# A nanobody at an acidic helical surface

A lone phenylalanine stands out at this site, the only aromatic residue in a largely helical patch crowded with aspartates and glutamates. The target is a DUF4259 domain-containing protein from Clostridiaceae, and the binder is a nanobody.

Target sequence: MGIWGIDIFEDDLALDIKDMFEELVESGESIESAVSIVLEDFEESLEDFDEGATVVLALCELAAEKGNITEDLKSELSRLSSNNEYWNYLREESEALYEARRGLLNKLIKRI

Starting nanobody: QVQLVESGGGLVQAGGSLRLACIASGRTTIVLSMAWFRQAPGKEREFVAAITLRKGITYYGESVKGRFTISRDNAKNTVYLQMNRLKPEDTAVYFCAAATGPRERSLRPKNMKFWGQGTQVTVSS

Modelled complex:
Amino acid sequence: MGIWGIDIFEDDLALDIKDMFEELVESGESIESAVSIVLEDFEESLEDFDEGATVVLALCELAAEKGNITEDLKSELSRLSSNNEYWNYLREESEALYEARRGLLNKLIKRI
Amino acid sequence: QVQLVESGGGLVQAGGSLRLACIASGRTTIVLSMAWFRQAPGKEREFVAAITLRKGITYYGESVKGRFTISRDNAKNTVYLQMNRLKPEDTAVYFCAAATGPRERSLRPKNMKFWGQGTQVTVSS
């Protein structure tokens, strides 16, 4: 499982999150409930220095697509925005990935 | 809260067949995969089979591959385990488990959120 493109969903972890989130909602769970379940299930990845950003960005994008970013996700997005160590690390690893993910973050921030 | 109830266990002669069922009830909207595990006396719990409920993708442990078949009936919130060519070493308590995710990652033991009480299967020689 890993990243194979610069789009947030060109990533195996993000696709796992997408499939879980979408199927929970399709089965009848609220957006809030689906987000909570995904965050709990991916807790280890959420707390990982590198994977955490993928969890937050992917789930925020999915929730926003359905209409709104939940309060739990707003908190996680704010924490990610302030995580300078992560953004410096990402830029050193890949300028292209940095710009794509920073752009996605900025788009999501404007919606909250 | 999800409740899982197994049925269909019992005593069977080696070479015989048995069909287990697991019925899910309660908040079944969060159950996206179901699995069977088994535990023989003095041994660790062993993965037997799993199925993803929407797509029907199946996974099997090496010791049962080719002999056991997992299937689902979503209208009844039920999964089945058809056990053929049973051996004495298949003797165990069989547990149903459920997960909240639809991909292979979700079938890891730590991602099994709900467990049944188990049903005894005894295979005599």

Numbering runs sequentially along each chain, without an antibody numbering scheme. All structures and outcomes are computed predictions, assessed where the proteins meet, and none is measured. Each candidate alters the binder and is compared with the best design so far.

## The rim around target E29

Q: Binder R27, in CDR1, forms a salt bridge with target E29 and a hydrogen bond with S33. What does R to K at position 27 do?

A: The candidate is far less likely to bind, by the model, and has no reliable placement. Lysine keeps the charge, so arginine's reach and branched hydrogen-bonding tip probably matter.

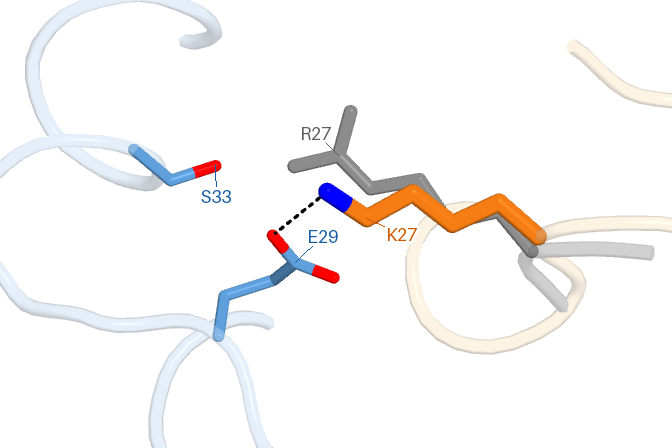
R to K at position 27 beside target E29 and S33, with the old side chain gray, the new one orange and target residues blue. Each close-up shows one of several predicted models, with close polar atoms joined by dashes; the description keeps to bonds found in a majority of the models.

Q: Binder T29 hydrogen-bonds to target S27 and E29. In CDR2, R54 lies against target E23 and pairs with E26, while T100 in CDR3 touches target I37. What follows from T to S at position 29, R to I at position 54 and T to H at position 100?

A: The predicted effect is positive, and all three are carried forward. Serine keeps threonine's contacts, isoleucine touches E23 and E26 without a salt bridge, and histidine reaches target M20 as well as I37. Broader hydrophobic coverage may help, though the credit cannot be divided.

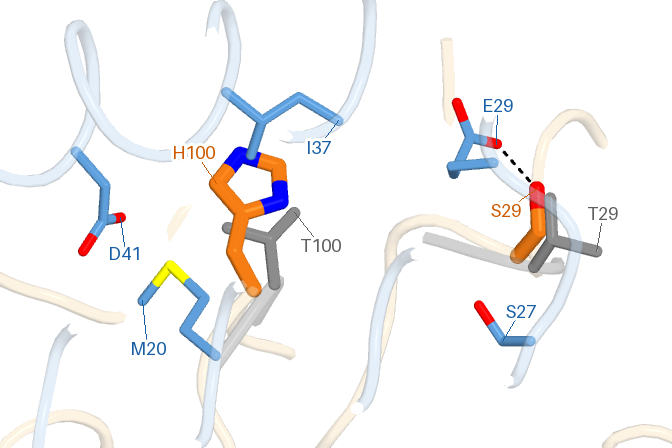
T to S at position 29 and T to H at position 100, with target M20, S27, E29, I37 and D41.

## CDR3 over target M20

Q: Binder G101 only grazes target M20. How does G to A at position 101 fare?

A: It ranks far worse. Alanine settles against M20, but binder R103 loses target D19, and binder R105 loses its hydrogen bond to the backbone of target D41. The loop may need glycine's backbone freedom.

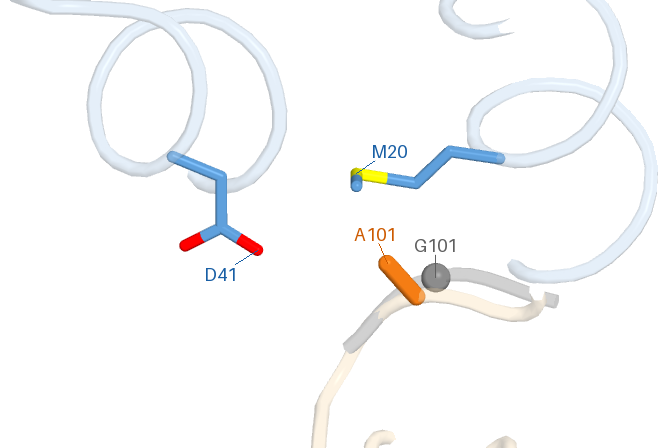
G to A at position 101, near target M20 and D41.

Q: Binder R103 touches target L15 and forms salt bridges with D16 and D19, while binder P109 makes no lasting contact. What about R to Q at position 103 with P to E at position 109?

A: The candidate is predicted to bind better, and both substitutions stay. Glutamine rests against D16 and hydrogen-bonds to its backbone, while E109 makes no lasting contact either. The salt bridges at 103 disappear, as do those of binder K110 and K113, so the contacts do not explain the gain.

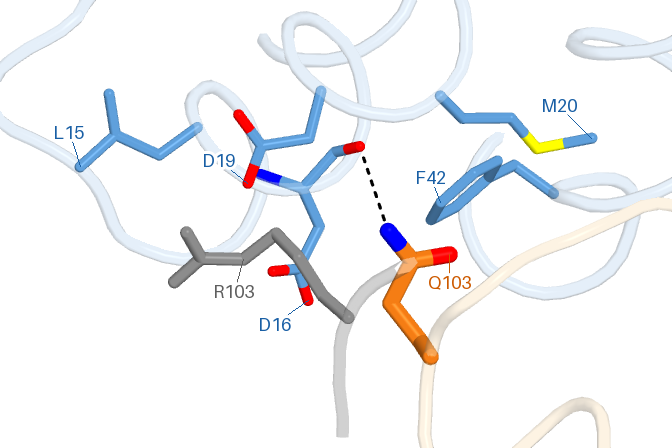
R to Q at position 103, with target L15, D16, D19, M20 and F42.

Q: Binder H100 rests on target I37, and G101 skims target M20 and D41. What comes of H to M at position 100 and G to P at position 101?

A: The modelled interface deteriorates sharply, leaving no dependable pose. Proline's rigid backbone may distort the loop, although methionine could also contribute.

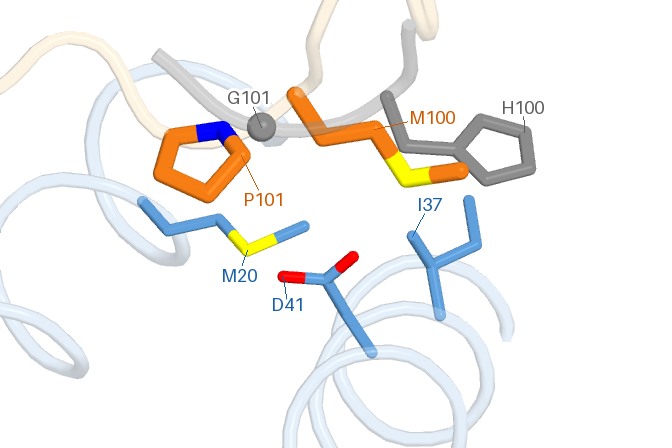
H to M at position 100 and G to P at position 101, near target M20, I37 and D41.

## CDR1 and CDR2 along target E23

Q: Binder I54 lies against target E23. What happens on reverting, with I to R at position 54?

A: The ranking is essentially unchanged, and isoleucine stays. Arginine keeps the E23 contact and restores the salt bridge to target E26, while binder K110 regains target E44. Exposed charge pairs may add little because they compete with water.

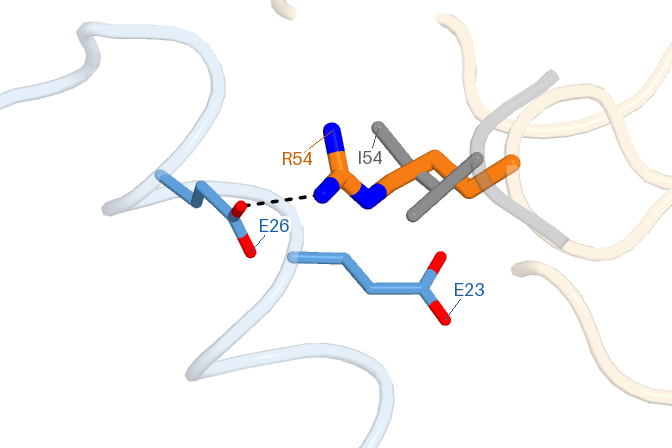
I to R at position 54, beside target E23 and E26.

Q: Binder S29 hydrogen-bonds to target S27 and E29, R105 touches target F42, and K113 brushes target D41. How do S to A at position 29, R to K at position 105 and K to S at position 113 fare?

A: The predicted effect is strongly negative, and the binder cannot be placed with confidence. Losing serine's hydroxyl is a plausible cause, but the other substitutions are not tested alone.

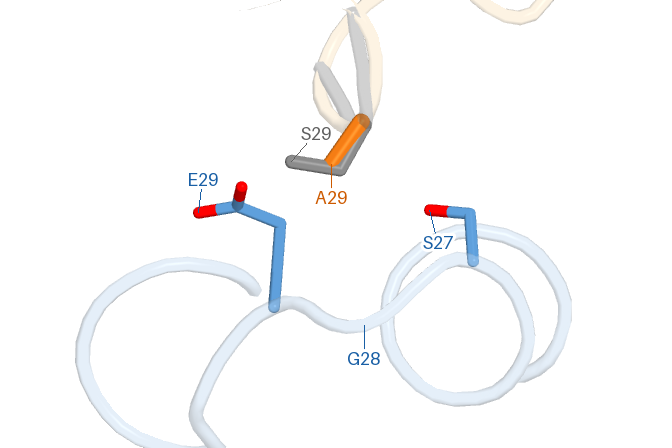
S to A at position 29, laid onto the earlier design's pose, with target S27, G28 and E29.

Q: With binder S29 bonded to target S27 and E29, and I54 against target E23, what do S to T at position 29 and I to D at position 54 do?

A: The candidate ranks far worse. Threonine keeps the bond to E29 but loses the backbone hydrogen bond to S27, and aspartate still touches E23. Placing an acid beside a glutamate is the likelier problem, though this is not isolated.

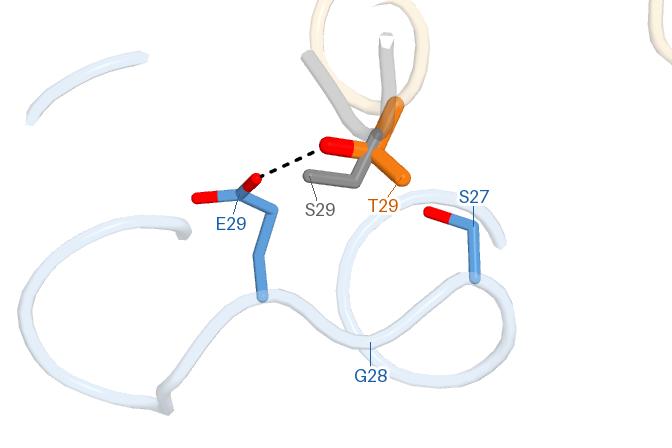
S to T at position 29, beside target S27, G28 and E29.

Q: Binder I30 contacts target E29 and I37, and L32 nestles against target M20, E23 and L24. What about I to V at position 30 with L to F at position 32?

A: Binding is predicted to be much worse, with no trustworthy pose. Valine may leave a gap, or phenylalanine may crowd this hydrophobic patch.

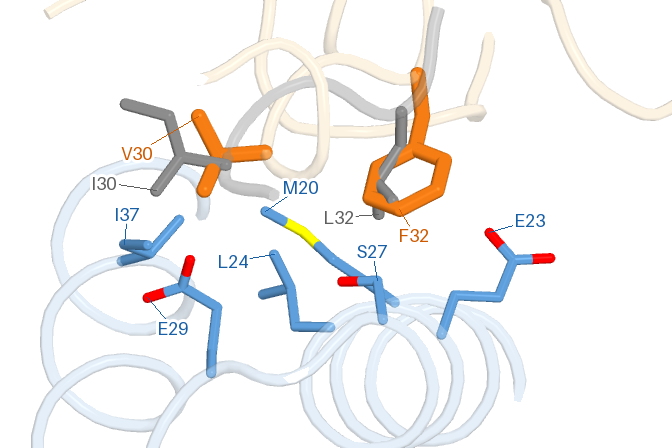
I to V at position 30 and L to F at position 32, with target M20, E23, L24 and I37.

## CDR3 around target D41 and F42

Q: Binder G101 lightly touches target M20 and D41, and S106 also grazes D41. What results from G to V at position 101 and S to D at position 106?

A: The modelled interface deteriorates greatly. Valine meets M20, aspartate finds no stable partner, and binder R105 leaves target F42. New bonds from binder H100 and K113 to D41 do not compensate. Loop strain and charge repulsion are both plausible.

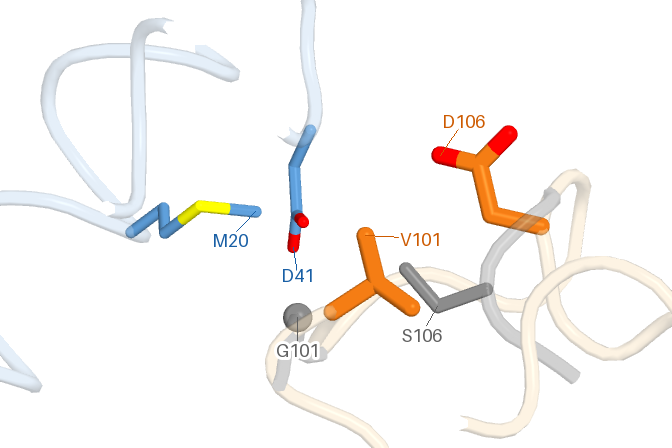
G to V at position 101 and S to D at position 106, near target M20 and D41.

Q: Binder R105 leans on target F42. What does R to H at position 105 do?

A: This candidate is more likely to bind, by the model, and becomes the best design so far. Histidine keeps the F42 contact and hydrogen-bonds to both the backbone and side chain of target D41. Binder S106 also bonds to D41, while K110 and K113 pair with target E44 and E40. The compact ring probably seats this stretch of loop better.

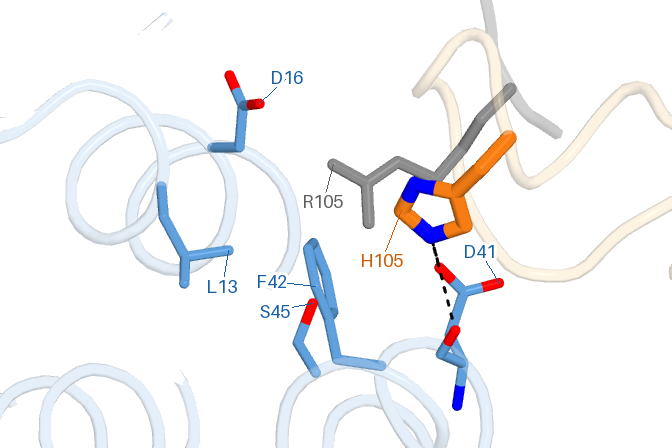
R to H at position 105, with target D16, D41 and F42.

Q: Binder G101 still only skims target M20 and D41. How does G to R at position 101 fare?

A: It ranks worse. Arginine touches target F42 and gains a salt bridge and a hydrogen bond with D41. However, binder H105 loses its bonds to D41, and K55 loses its salt bridge to target D19. The new contacts appear to displace more useful ones.

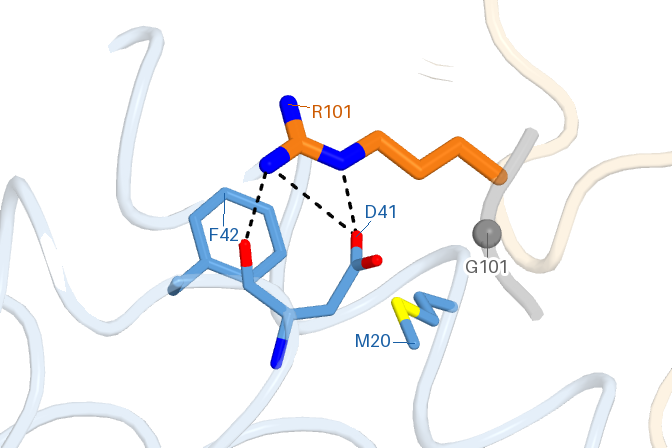
G to R at position 101, with target M20, D41 and F42.

Q: Binder Q103 bonds to the backbone of target D16, S106 bonds to D41, and K110 pairs with E44. What follows from Q to M at position 103, S to Y at position 106 and K to H at position 110?

A: The predicted effect is heavily negative. Methionine touches target D16 and D19, tyrosine meets M20, and H110 has no steady partner. Binder H105 and K55 also lose their polar bonds. Added packing seems a poor substitute for that network.

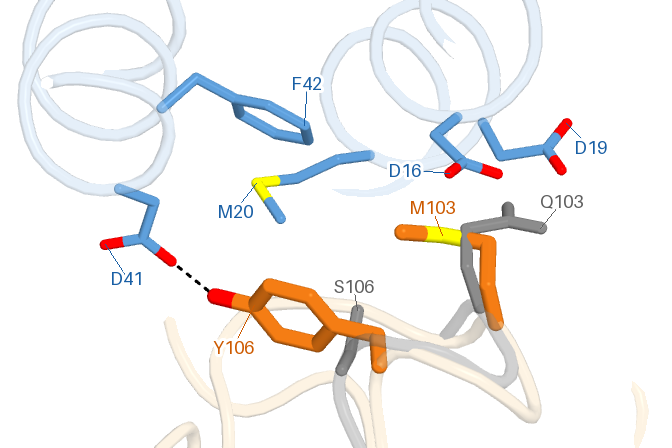
Q to M at position 103 and S to Y at position 106, with the old binder laid onto the new pose beside target D16, D19, M20 and D41.

Q: Binder L32 contacts target M20, E23 and L24, G101 skims M20 and D41, and S106 bonds to D41. What about L to F at position 32, G to Y at position 101 and S to D at position 106?

A: The candidate is far less likely to bind, by the model, and its placement is uncertain. The rings may crowd M20, and aspartate may repel D41.

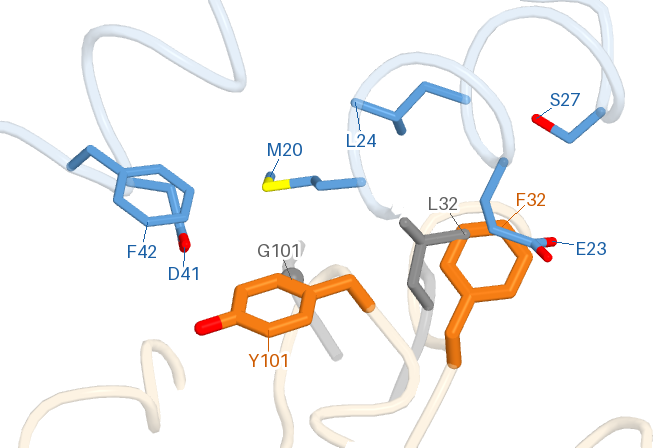
L to F at position 32 and G to Y at position 101, with target M20, E23, L24 and D41.

## CDR1 and CDR2 at target E29 and D19

Q: Binder R27 holds target E29 and S33, and K55 pairs with target D19. What do R to N at position 27 and K to H at position 55 do?

A: They rank far worse, and no credible pose emerges. Both shorten a side chain and largely remove its positive charge, probably costing the salt bridges.

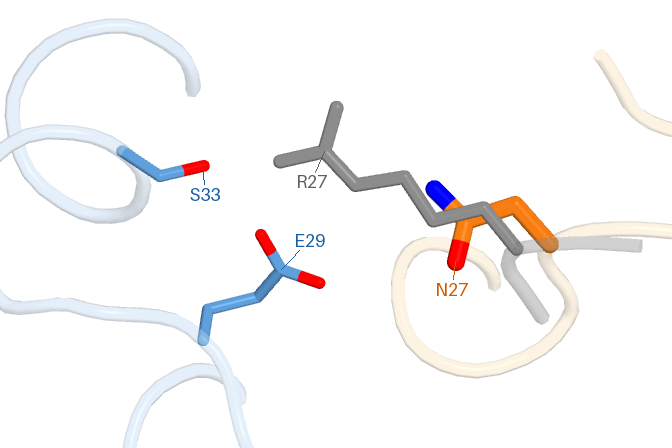
R to N at position 27, beside target E29 and S33.

Q: Binder S29 touches and hydrogen-bonds to target S27 and E29. What is the effect of S to G at position 29?

A: It is predicted to bind worse. Only the backbone hydrogen bond to S27 survives, suggesting that the hydroxyl and its contact with E29 contribute.

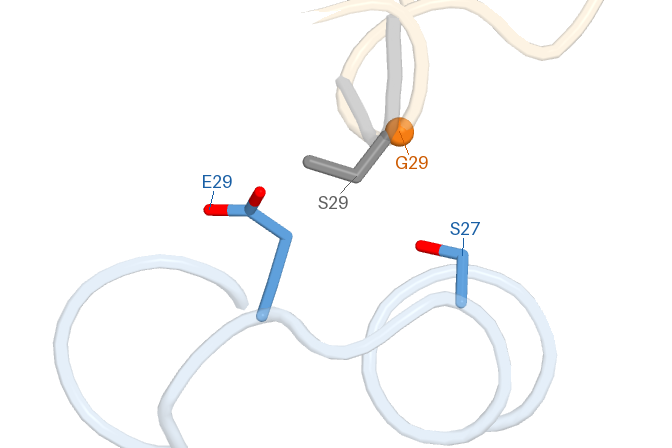
S to G at position 29, beside target S27 and E29.

## The whole interface

The best design overall is the candidate that introduces H105. It also carries S29, I54, H100, Q103 and E109, ranks far better than the start, and has a confidently predicted interface.

Final nanobody: QVQLVESGGGLVQAGGSLRLACIASGRTSIVLSMAWFRQAPGKEREFVAAITLIKGITYYGESVKGRFTISRDNAKNTVYLQMNRLKPEDTAVYFCAAAHGPQEHSLREKNMKFWGQGTQVTVSS

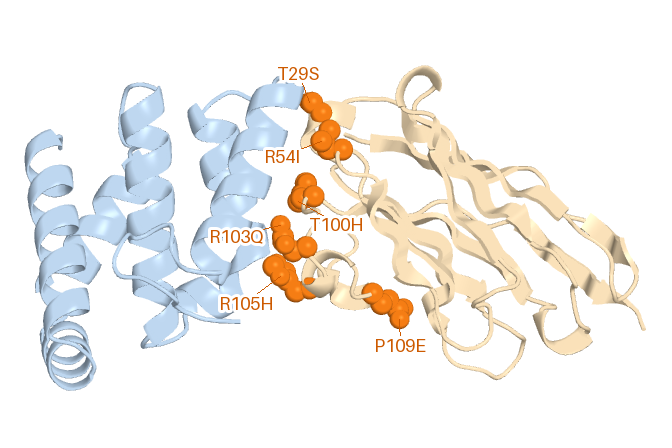
The final complex, with the target pale blue, the binder pale orange and side chains that differ from the start as orange spheres.

The predictions favor arginine at binder position 27 and a small hydroxyl-bearing residue at 29, both facing target E29. Binder I30, L32, H100 and P102 cover the hydrophobic patch of target M20, L24 and I37, though none is tested alone. Histidine at 105 suits target D41 and F42, supported by serine at 106, with glutamine at 103 reaching the backbone of target D16. Binder K55, K110 and K113 meet the surrounding acids, while position 54 accepts isoleucine or arginine.

The predictions argue against replacing binder G101. More tentatively, since these changes come only in combinations, they disfavor phenylalanine at 32 and aspartate at 54 or 106. Even on this acidic surface, they favor well-placed hydrogen bonds over simply adding positive charge.